How can a small helical protein hold on to a surface that mixes greasy side chains with charges and polar backbone? That is the problem posed by this site on an antibiotic biosynthesis monooxygenase from Pseudomonas, where helices, a loop and a strand lie side by side. Covering nonpolar atoms is generally favorable, but any polar group shut away from water needs a new partner.

Target sequence: MMTETSDSSGSTVVTEAVSIIEVQLQNEASLSCASRLSSLATTLRASPGCITYQALRSQTKRALWILAGFWESRQAMERHFGHPALSELISLLGPDSVNKVSASAFTPSGR

Starting minibinder, 66 residues: SREERIEEGKQKLFDAIDLFADKKGYDEEKRENVKAAAEYLVKLFGASSPDYIEAFAENLRKIVEQ

Backbone model:
């Protein structure tokens, strides 16, 4: 039985920028490394202007993870580059966990 | 110049990485891996502003000092 829709919540959130940080682990991720990446994503997700932030595991490359952030604005994405939690990426390069980190940022093609 | 600020920030970051690596006891290979990773972040942050490179270096220094 069809029921009438509820009111709009008041605003539409549109992704205006995406940040991608790739983390190549030396071996299949230990539970510790996977947990630390997930915790970092959770911390960064609270950043102003963040739509979502996820720690994702590659299905095609062994031991490859990405931290993918989706942002309401380029400025919000850029401001999070100053977030102190990002220094955790350096800590992850400890004992024998991480071989490589790289980073990219993206905006819509019309901008 | 902006390029000069980026290079100065990178030097500050590399100095902080060396302090961090010394405290953690990293060998030469791990130290190089950390610096290589940091260069990707410098490129990303510097495309936006050298201020973010400087902030990253300072935050790393704070971790070393705890």
């Amino acid at each position: 039985m069809m029921t009438e829709t509820s009111d709009s919540s008041g605003s539409t959130v549109v992704t205006e920028a995406v940040s991608i940080i790739e983390v190549q682990l030396q071996n299949e991720a230990s539970l510790s490394c996977a947990s630390r990446l997930s915790s970092l994503a959770t911390t960064l997700r609270a950043s102003p202007g963040c739509i979502t932030y996820q720690a994702l595991r590659s299905q095609t490359k062994r031991a490859l993870w990405i931290l993918a952030g989706f942002w309401e604005s380029r400025q919000a994405m850029e401001r999070h580059f100053g977030h102190p939690a990002l220094s955790e990426l350096i800590s992850l390069l400890g004992p024998d966990s991480v071989n490589k980190v790289s980073a990219s940022a993206f905006t819509p093609s019309g901008r | 110049s902006r390029e000069e600020r980026i290079e100065e920030g990178k030097q500050k970051l590399f100095d902080a990485i060396d302090l961090f690596a010394d405290k953690k006891g990293y060998d030469e290979e791990k130290r190089e891996n950390v610096k290589a990773a940091a260069e990707y972040l410098v490129k990303l942050f510097g495309a936006s502003s050298p201020d973010y490179i400087e902030a990253f270096a300072e935050n790393l220094r704070k971790i070393v000092e705890q």

At the start, the binder's first helix touches target Ile90 and Ser91. Its second helix runs along the target strand around Val101 and reaches Phe81, while its third lies against the helical stretch from Glu78 to Ile90. All structures and binding effects here are computed estimates that would need confirmation by experiment.

Binder Ala37, in the second helix, rests against Val101 in the target strand. What's the likely effect of A37D?

Result: Likely a loss in binding. The design has no reliable modelled position on the target. A plausible reason is that aspartate brings a charge against a nonpolar side chain, where shedding water is costly. The starting sequence remains the best design so far.

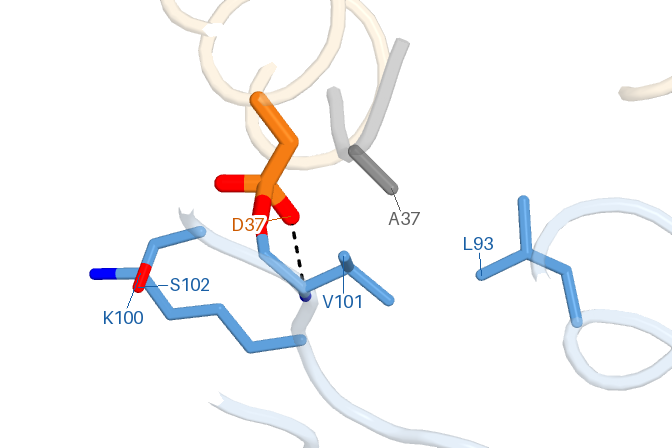
A37D, with the old side chain in gray, the new one in orange, and target Leu93, Lys100, Val101 and Ser102 in blue. These views use one predicted model apiece and draw its polar contacts as dashes; the description keeps to bonds found in a majority of the models.

One turn earlier, binder Val34 contacts target Ile90 and Leu93. Is V34Y expected to be affinity-enhancing or affinity-reducing?

Result: Expected to be reducing, so valine stays. The new contacts are uncertain, but tyrosine may be too large for a space that suits a short, branched side chain.

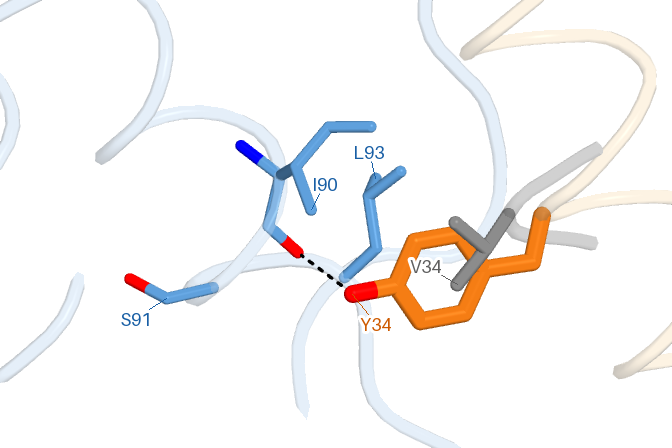
V34Y beside target Ile90, Ser91 and Leu93.

Binder Lys30, in the second helix, grazes target Gly94 and Asp96, while Phe56, in the binder's third helix, lies on target Leu86, Ser87 and Ile90. Would K30D/F56M be a gain or a loss for predicted binding?

Result: Neither one, and the pair is not kept. Asp30 meets target Pro95, and Met56 still covers target Leu86 and Ile90. Elsewhere, gains such as binder Leu41 reaching target Val101 come with losses such as the hydrogen bond from binder Ser48 to target Glu78. Methionine may be a passable hydrophobic substitute, although the two mutations could also offset each other.

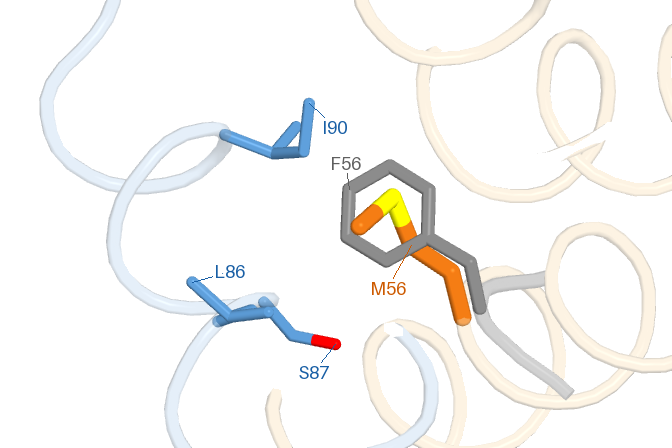
F56M with target Leu86, Ser87 and Ile90.

Binder Ser48, at the end of the second helix, touches target Glu78 and hydrogen-bonds to it. How does predicted affinity change with S48H?

Result: Predicted affinity falls, and the mutation is dropped. Histidine may give up serine's hydrogen bond without making good replacement contacts, though the modelled complex is too uncertain to show this.

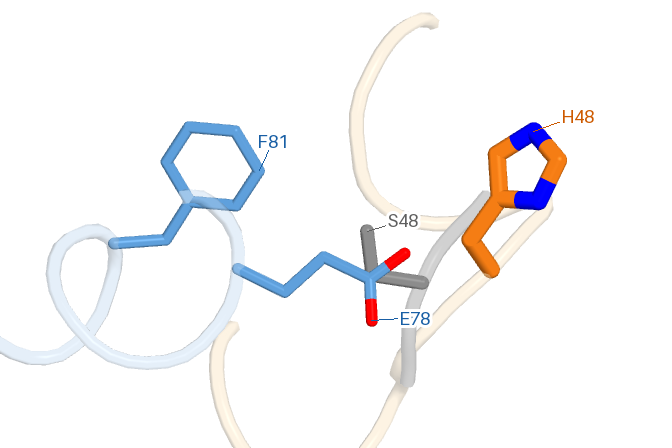
S48H overlaid on the earlier design's pose, near target Glu78 and Phe81.

Binder Tyr40, midway along the second helix, lies across target Lys100, Val101 and Ser102. What's the likely effect of Y40F?

Result: Likely a loss in binding, so the best design so far is unchanged. Only a hydroxyl group is removed, yet the binder can no longer be placed with confidence. The starting contacts include no hydrogen bond from that hydroxyl to the target and do not explain the result.

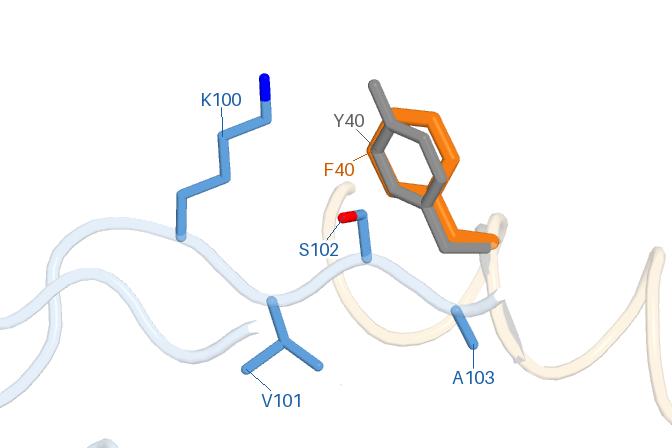
Y40F overlaid on the earlier design's pose, along target Lys100 to Ala103.

In the second helix, binder Asn33 only brushes target Asn99, and binder Ser48 hydrogen-bonds to target Glu78. Is N33T/S48W expected to enhance or reduce affinity?

Result: Expected to reduce it, and neither mutation is kept. No dependable binding geometry emerges. Tryptophan's double ring may fit poorly, or the branched threonine may weaken the helix, but their effects cannot be separated.

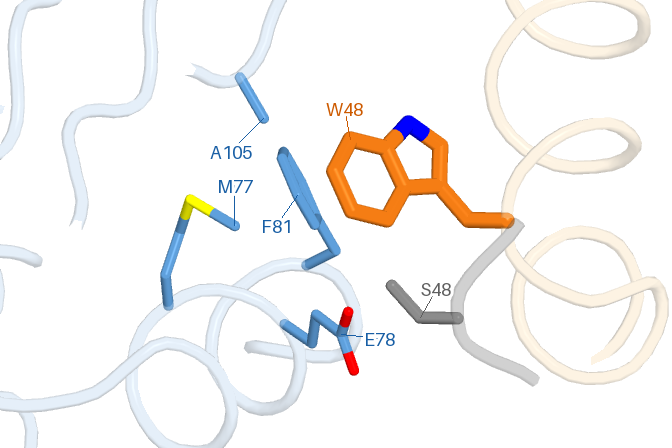
S48W with target Met77, Glu78, Phe81 and Ala105.

Binder Phe45, in the second helix, sits against target Phe81. Would F45I be a gain or a loss for binding to the target?

Result: A predicted loss, so phenylalanine stays. Where isoleucine would sit is unclear. It is hydrophobic too, which suggests that the reach or flat face of the ring matters beside target Phe81.

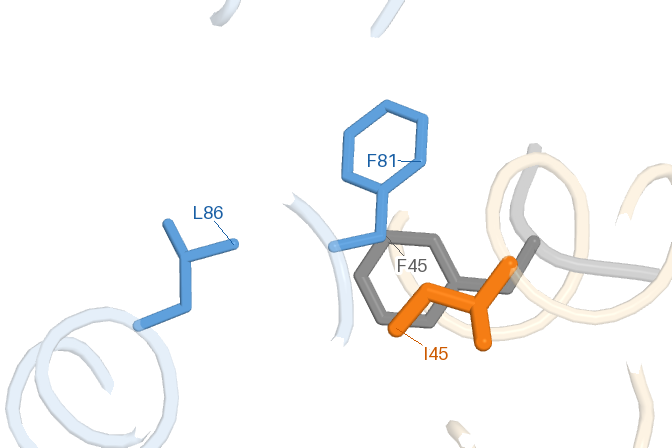
F45I near target Phe81 and Leu86.

Binder Phe56 covers Leu86, Ser87 and Ile90 on a target helix. What change in predicted affinity results from F56S?

Result: Predicted affinity falls, and the mutation is set aside. The model offers no trustworthy complex. A small, polar serine probably leaves the nonpolar surface of target Leu86 and Ile90 poorly covered.

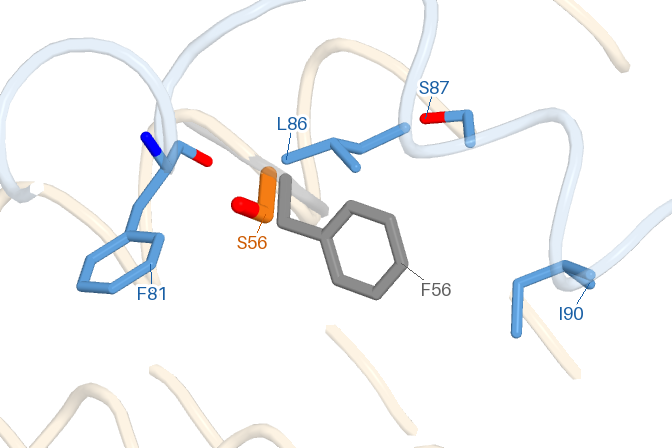
F56S overlaid on the earlier design's pose, with target Phe81, Leu86, Ser87 and Ile90.

Binder Val34 nestles beside target Ile90 and Leu93. What's the likely effect of V34F?

Result: Likely a loss in binding, with no reliable placement, so the start is still the best design so far. Phenylalanine and tyrosine both fare worse here, which points to the bulk of the ring more than to tyrosine's hydroxyl.

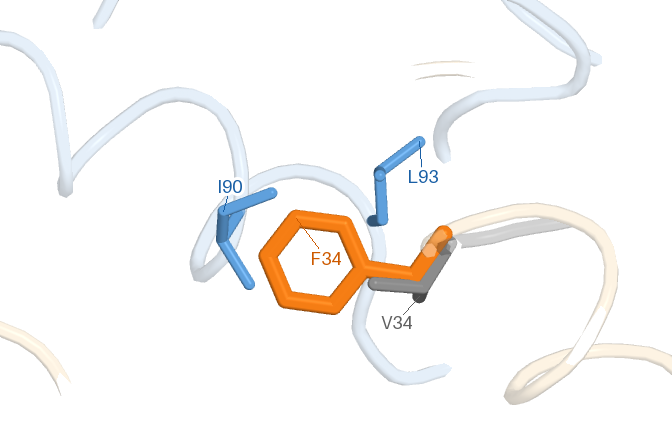
V34F overlaid on the earlier design's pose, beside target Ile90 and Leu93.

Binder Asn33 makes a glancing contact with target Asn99, while binder Ser48 pairs with target Glu78 through a hydrogen bond. Is N33K/S48Y expected to be affinity-enhancing or affinity-reducing?

Result: Expected to be strongly enhancing, and this becomes the best design so far. Tyr48 lacks serine's hydrogen bond but spreads over target Met77, Glu78 and Phe81. Lys33 lightly touches target Gln26, Pro95, Val98 and Asn99. The broader packing may help, as may lysine's good helix propensity, but neither mutation is tested alone. The histidine and tryptophan designs suggest that simply having a ring at binder position 48 is not enough.

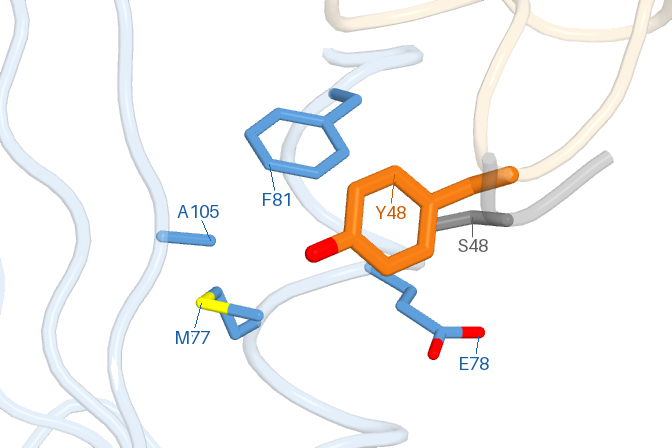
S48Y with target Met77, Glu78, Phe81 and Ala105.

With N33K/S48Y in place, binder Phe56 contacts target Leu86, Ser87 and Ile90, and its backbone hydrogen-bonds to Ser87. Would F56V be a gain or a loss for binding?

Result: A large predicted loss, so Phe56 is retained. The bound arrangement becomes uncertain. Valine is nonpolar but probably too short to span a patch that phenylalanine and methionine can both reach.

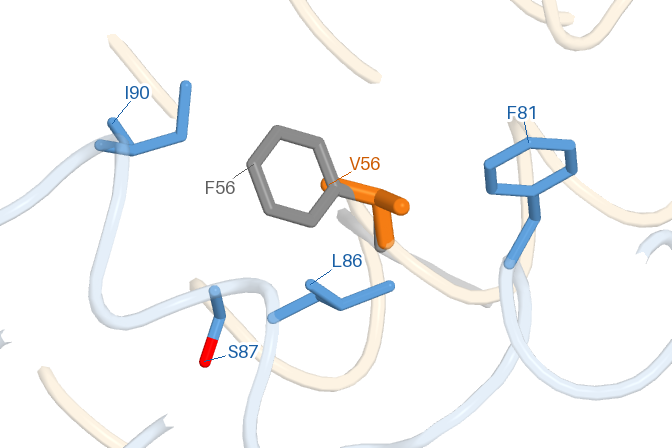
F56V among target Phe81, Leu86, Ser87 and Ile90.

Binder Asn59, in the third helix, leans on target Pro84. How does predicted affinity respond to N59E?

Result: Predicted affinity falls sharply, and asparagine stays. With no credible complex to inspect, the cause is open. Glutamate is longer and charged, and the target's proline offers nothing to pair with that charge.

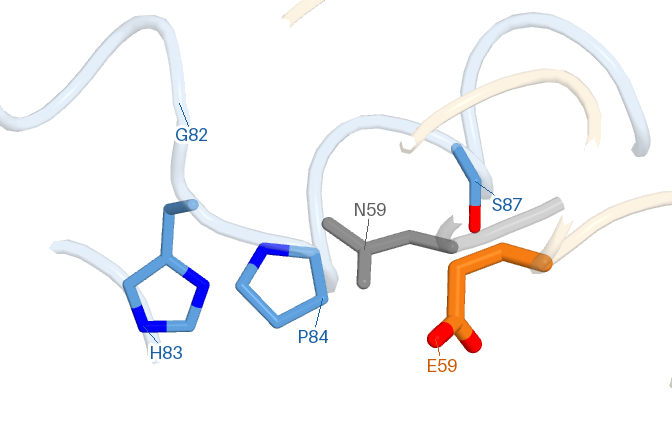
N59E near target Gly82, His83, Pro84 and Ser87.

Binder Phe20, in the first helix, contacts target Ile90 and Ser91. Binder Tyr52, in the third, lies against target Glu78, Arg79, Phe81 and Gly82 and hydrogen-bonds to the Glu78 backbone. What's the likely effect of F20Q/Y52S?

Result: Likely a loss in binding, and both rings are retained. Gln20 scarcely reaches its old partners, Ser52 touches only target Phe81, and binder Val34 loses target Leu93. Less buried surface and the missing hydrogen bond are plausible causes, though each mutation's share is unknown.

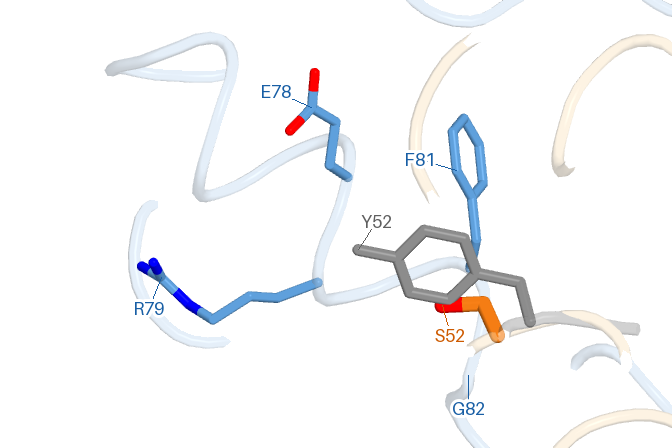
Y52S with target Glu78, Arg79, Phe81 and Gly82.

Binder Leu60, in the third helix, presses against target Ile90. Is L60H expected to enhance or reduce affinity?

Result: Expected to reduce it greatly, so leucine stays. His60 still meets target Ile90, but target Ser87 loses both its hydrogen bond to the backbone of binder Phe56 and its contact with binder Ile63. The polar ring may suit this greasy spot poorly and shift how the third helix sits.

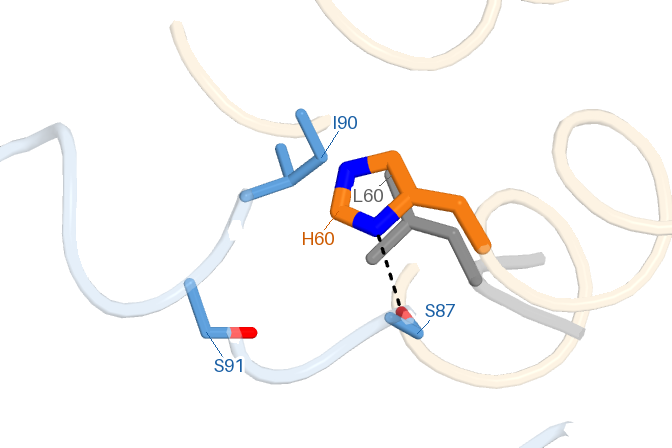
L60H beside target Ser87, Ile90 and Ser91.

In the best design so far, binder Tyr40 rests on Val101 of the target strand. Would Y40P be a gain or a loss for binding to the target?

Result: A large predicted gain, and Y40P is carried forward. Pro40 touches target Val101 and Ser102, a small change that does not explain so large an effect. Proline lacks a backbone NH and often bends a helix, so it may help the binder's backbone fit the strand. An effect peculiar to proline would be consistent with phenylalanine bringing no benefit.

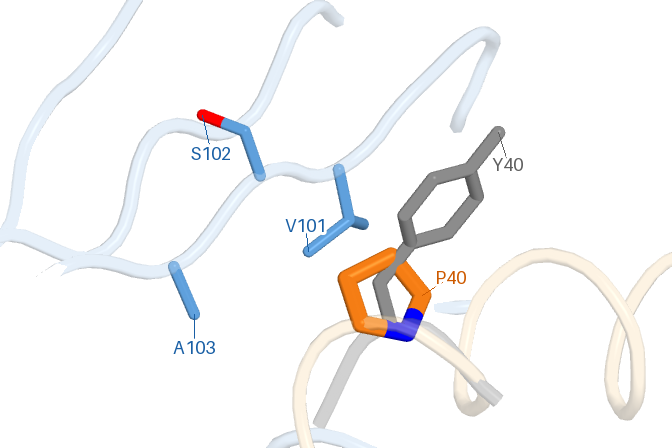
Y40P along target Val101, Ser102 and Ala103.

Binder Ala38, in the second helix, is only just within reach of target Ile90 and Leu93. What happens to predicted affinity with A38Y?

Result: Predicted affinity rises, making this the best design so far. Tyr38 fits against target Leu89, Ile90 and Val101 and hydrogen-bonds to the Leu89 backbone. Its ring probably fills spare hydrophobic space while its hydroxyl finds a partner. Nearby, binder Lys33 gains a hydrogen bond to the backbone of target Pro95, binder Val34 also reaches Pro95, and binder Ala37 trades target Leu93 for Val98. Binder Pro40 and Leu41 lose touch with target Val101 and Ile21, respectively.

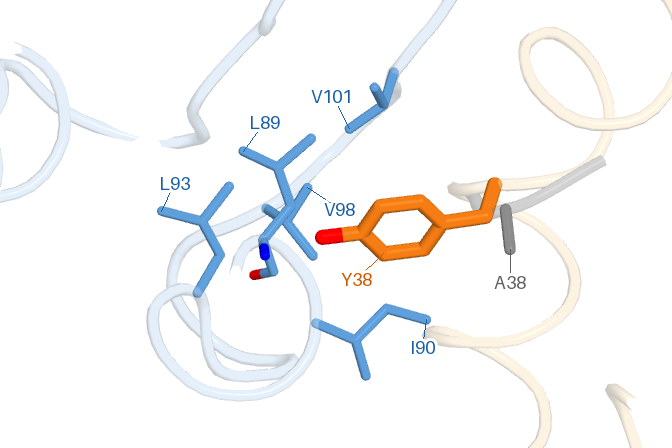
A38Y among target Leu89, Ile90, Leu93, Val98 and Val101.

Binder Tyr52 spans target Glu78, Arg79, Phe81 and Gly82, with a hydrogen bond to the Glu78 backbone. What's the likely effect of Y52E?

Result: Likely a large loss in binding, so tyrosine is kept. The model settles on no convincing arrangement. Glutamate has neither the ring nor its hydrogen-bond donor, and it may be repelled by target Glu78 despite the neighboring Arg79.

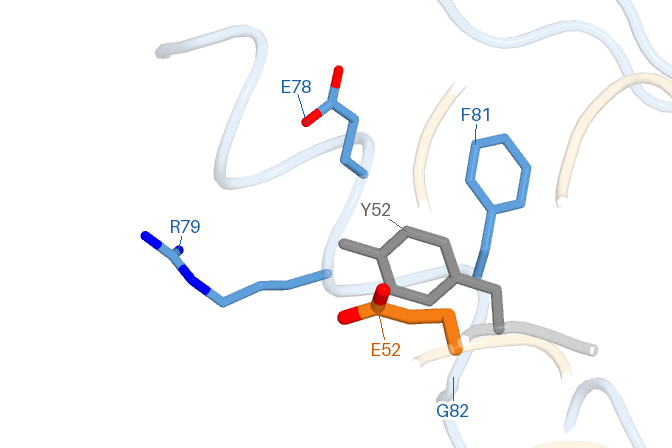
Y52E beside target Glu78, Arg79, Phe81 and Gly82.

Binder Phe56 sits on target Leu86, Ser87 and Ile90, its backbone hydrogen-bonded to Ser87. Is F56R expected to be affinity-enhancing or affinity-reducing?

Result: Expected to be strongly reducing, and the mutation is dropped. The new contacts cannot be assigned reliably. Arginine has ample length, but its charge is probably costly to bury against leucine and isoleucine.

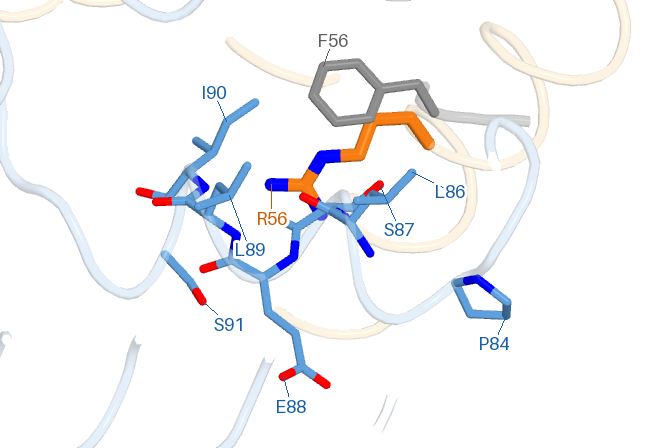
F56R overlaid on the earlier design's pose, with target Pro84 and Leu86 to Ser91.

Binder Tyr38 contacts target Leu89, Ile90 and Val101 and hydrogen-bonds to the Leu89 backbone. Farther along the second helix, binder Leu44 bridges target Phe81 and Ala103. Would Y38A/L44Q be a gain or a loss for binding?

Result: A large predicted loss, and neither mutation is kept. Ala38 merely grazes target Ile90. Gln44 hydrogen-bonds to the backbone of target Ala103 but leaves Phe81. Binder Phe20 loses target Ile90 and binder Lys33 loses target Pro95, although binder Val34 gains target Leu93. The earlier comparison of alanine and tyrosine suggests that Y38A accounts for some of the loss, while the effect of L44Q alone is unknown.

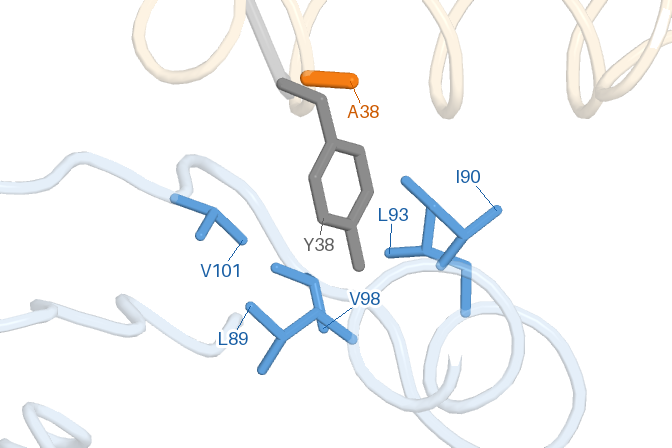
Y38A with target Leu89, Ile90, Leu93, Val98 and Val101.

The best design overall carries N33K/A38Y/Y40P/S48Y. It is predicted to bind far better than the start, and its interface is modelled with confidence.

Final sequence: SREERIEEGKQKLFDAIDLFADKKGYDEEKREKVKAAYEPLVKLFGAYSPDYIEAFAENLRKIVEQ

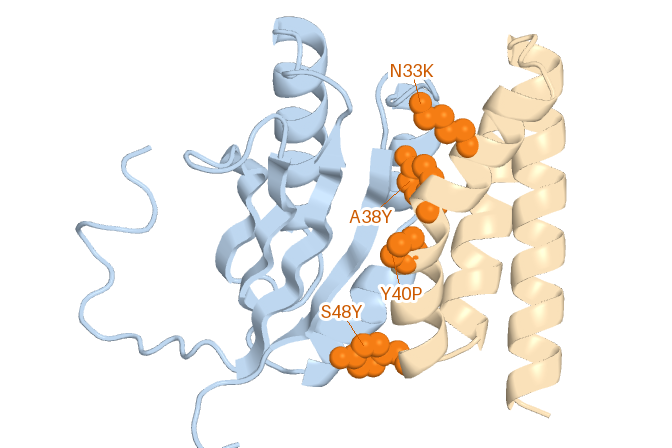
The whole final complex, with the target in pale blue, the binder in pale orange and the side chains that differ from the start as orange spheres.

Around target Leu86, Leu89 and Ile90, the predictions favor well-fitted hydrophobic cover from binder Phe20, Tyr38, Phe56 and Leu60. Position 56 appears to need a large nonpolar side chain, and at position 38 tyrosine combines packing with a hydrogen bond to the target backbone. Around target Glu78 and Phe81, they favor the aromatic group of binder Phe45, Tyr48 and Tyr52, with Leu44 alongside. Support for Tyr48 comes only in combination with binder Lys33, which in the final design hydrogen-bonds to the target loop at Pro95.

Along the target strand, the predictions favor compact residues, alanine at binder position 37 and proline at 40, in an arrangement where the backbones of binder Ala37 and Leu41 hydrogen-bond to that of target Val101. The binder changes they advise against are aromatic bulk at 34, an acidic side chain at 37, 52 or 59, phenylalanine at 40, isoleucine at 45, histidine at 48 or 60, and a short or positively charged side chain at 56.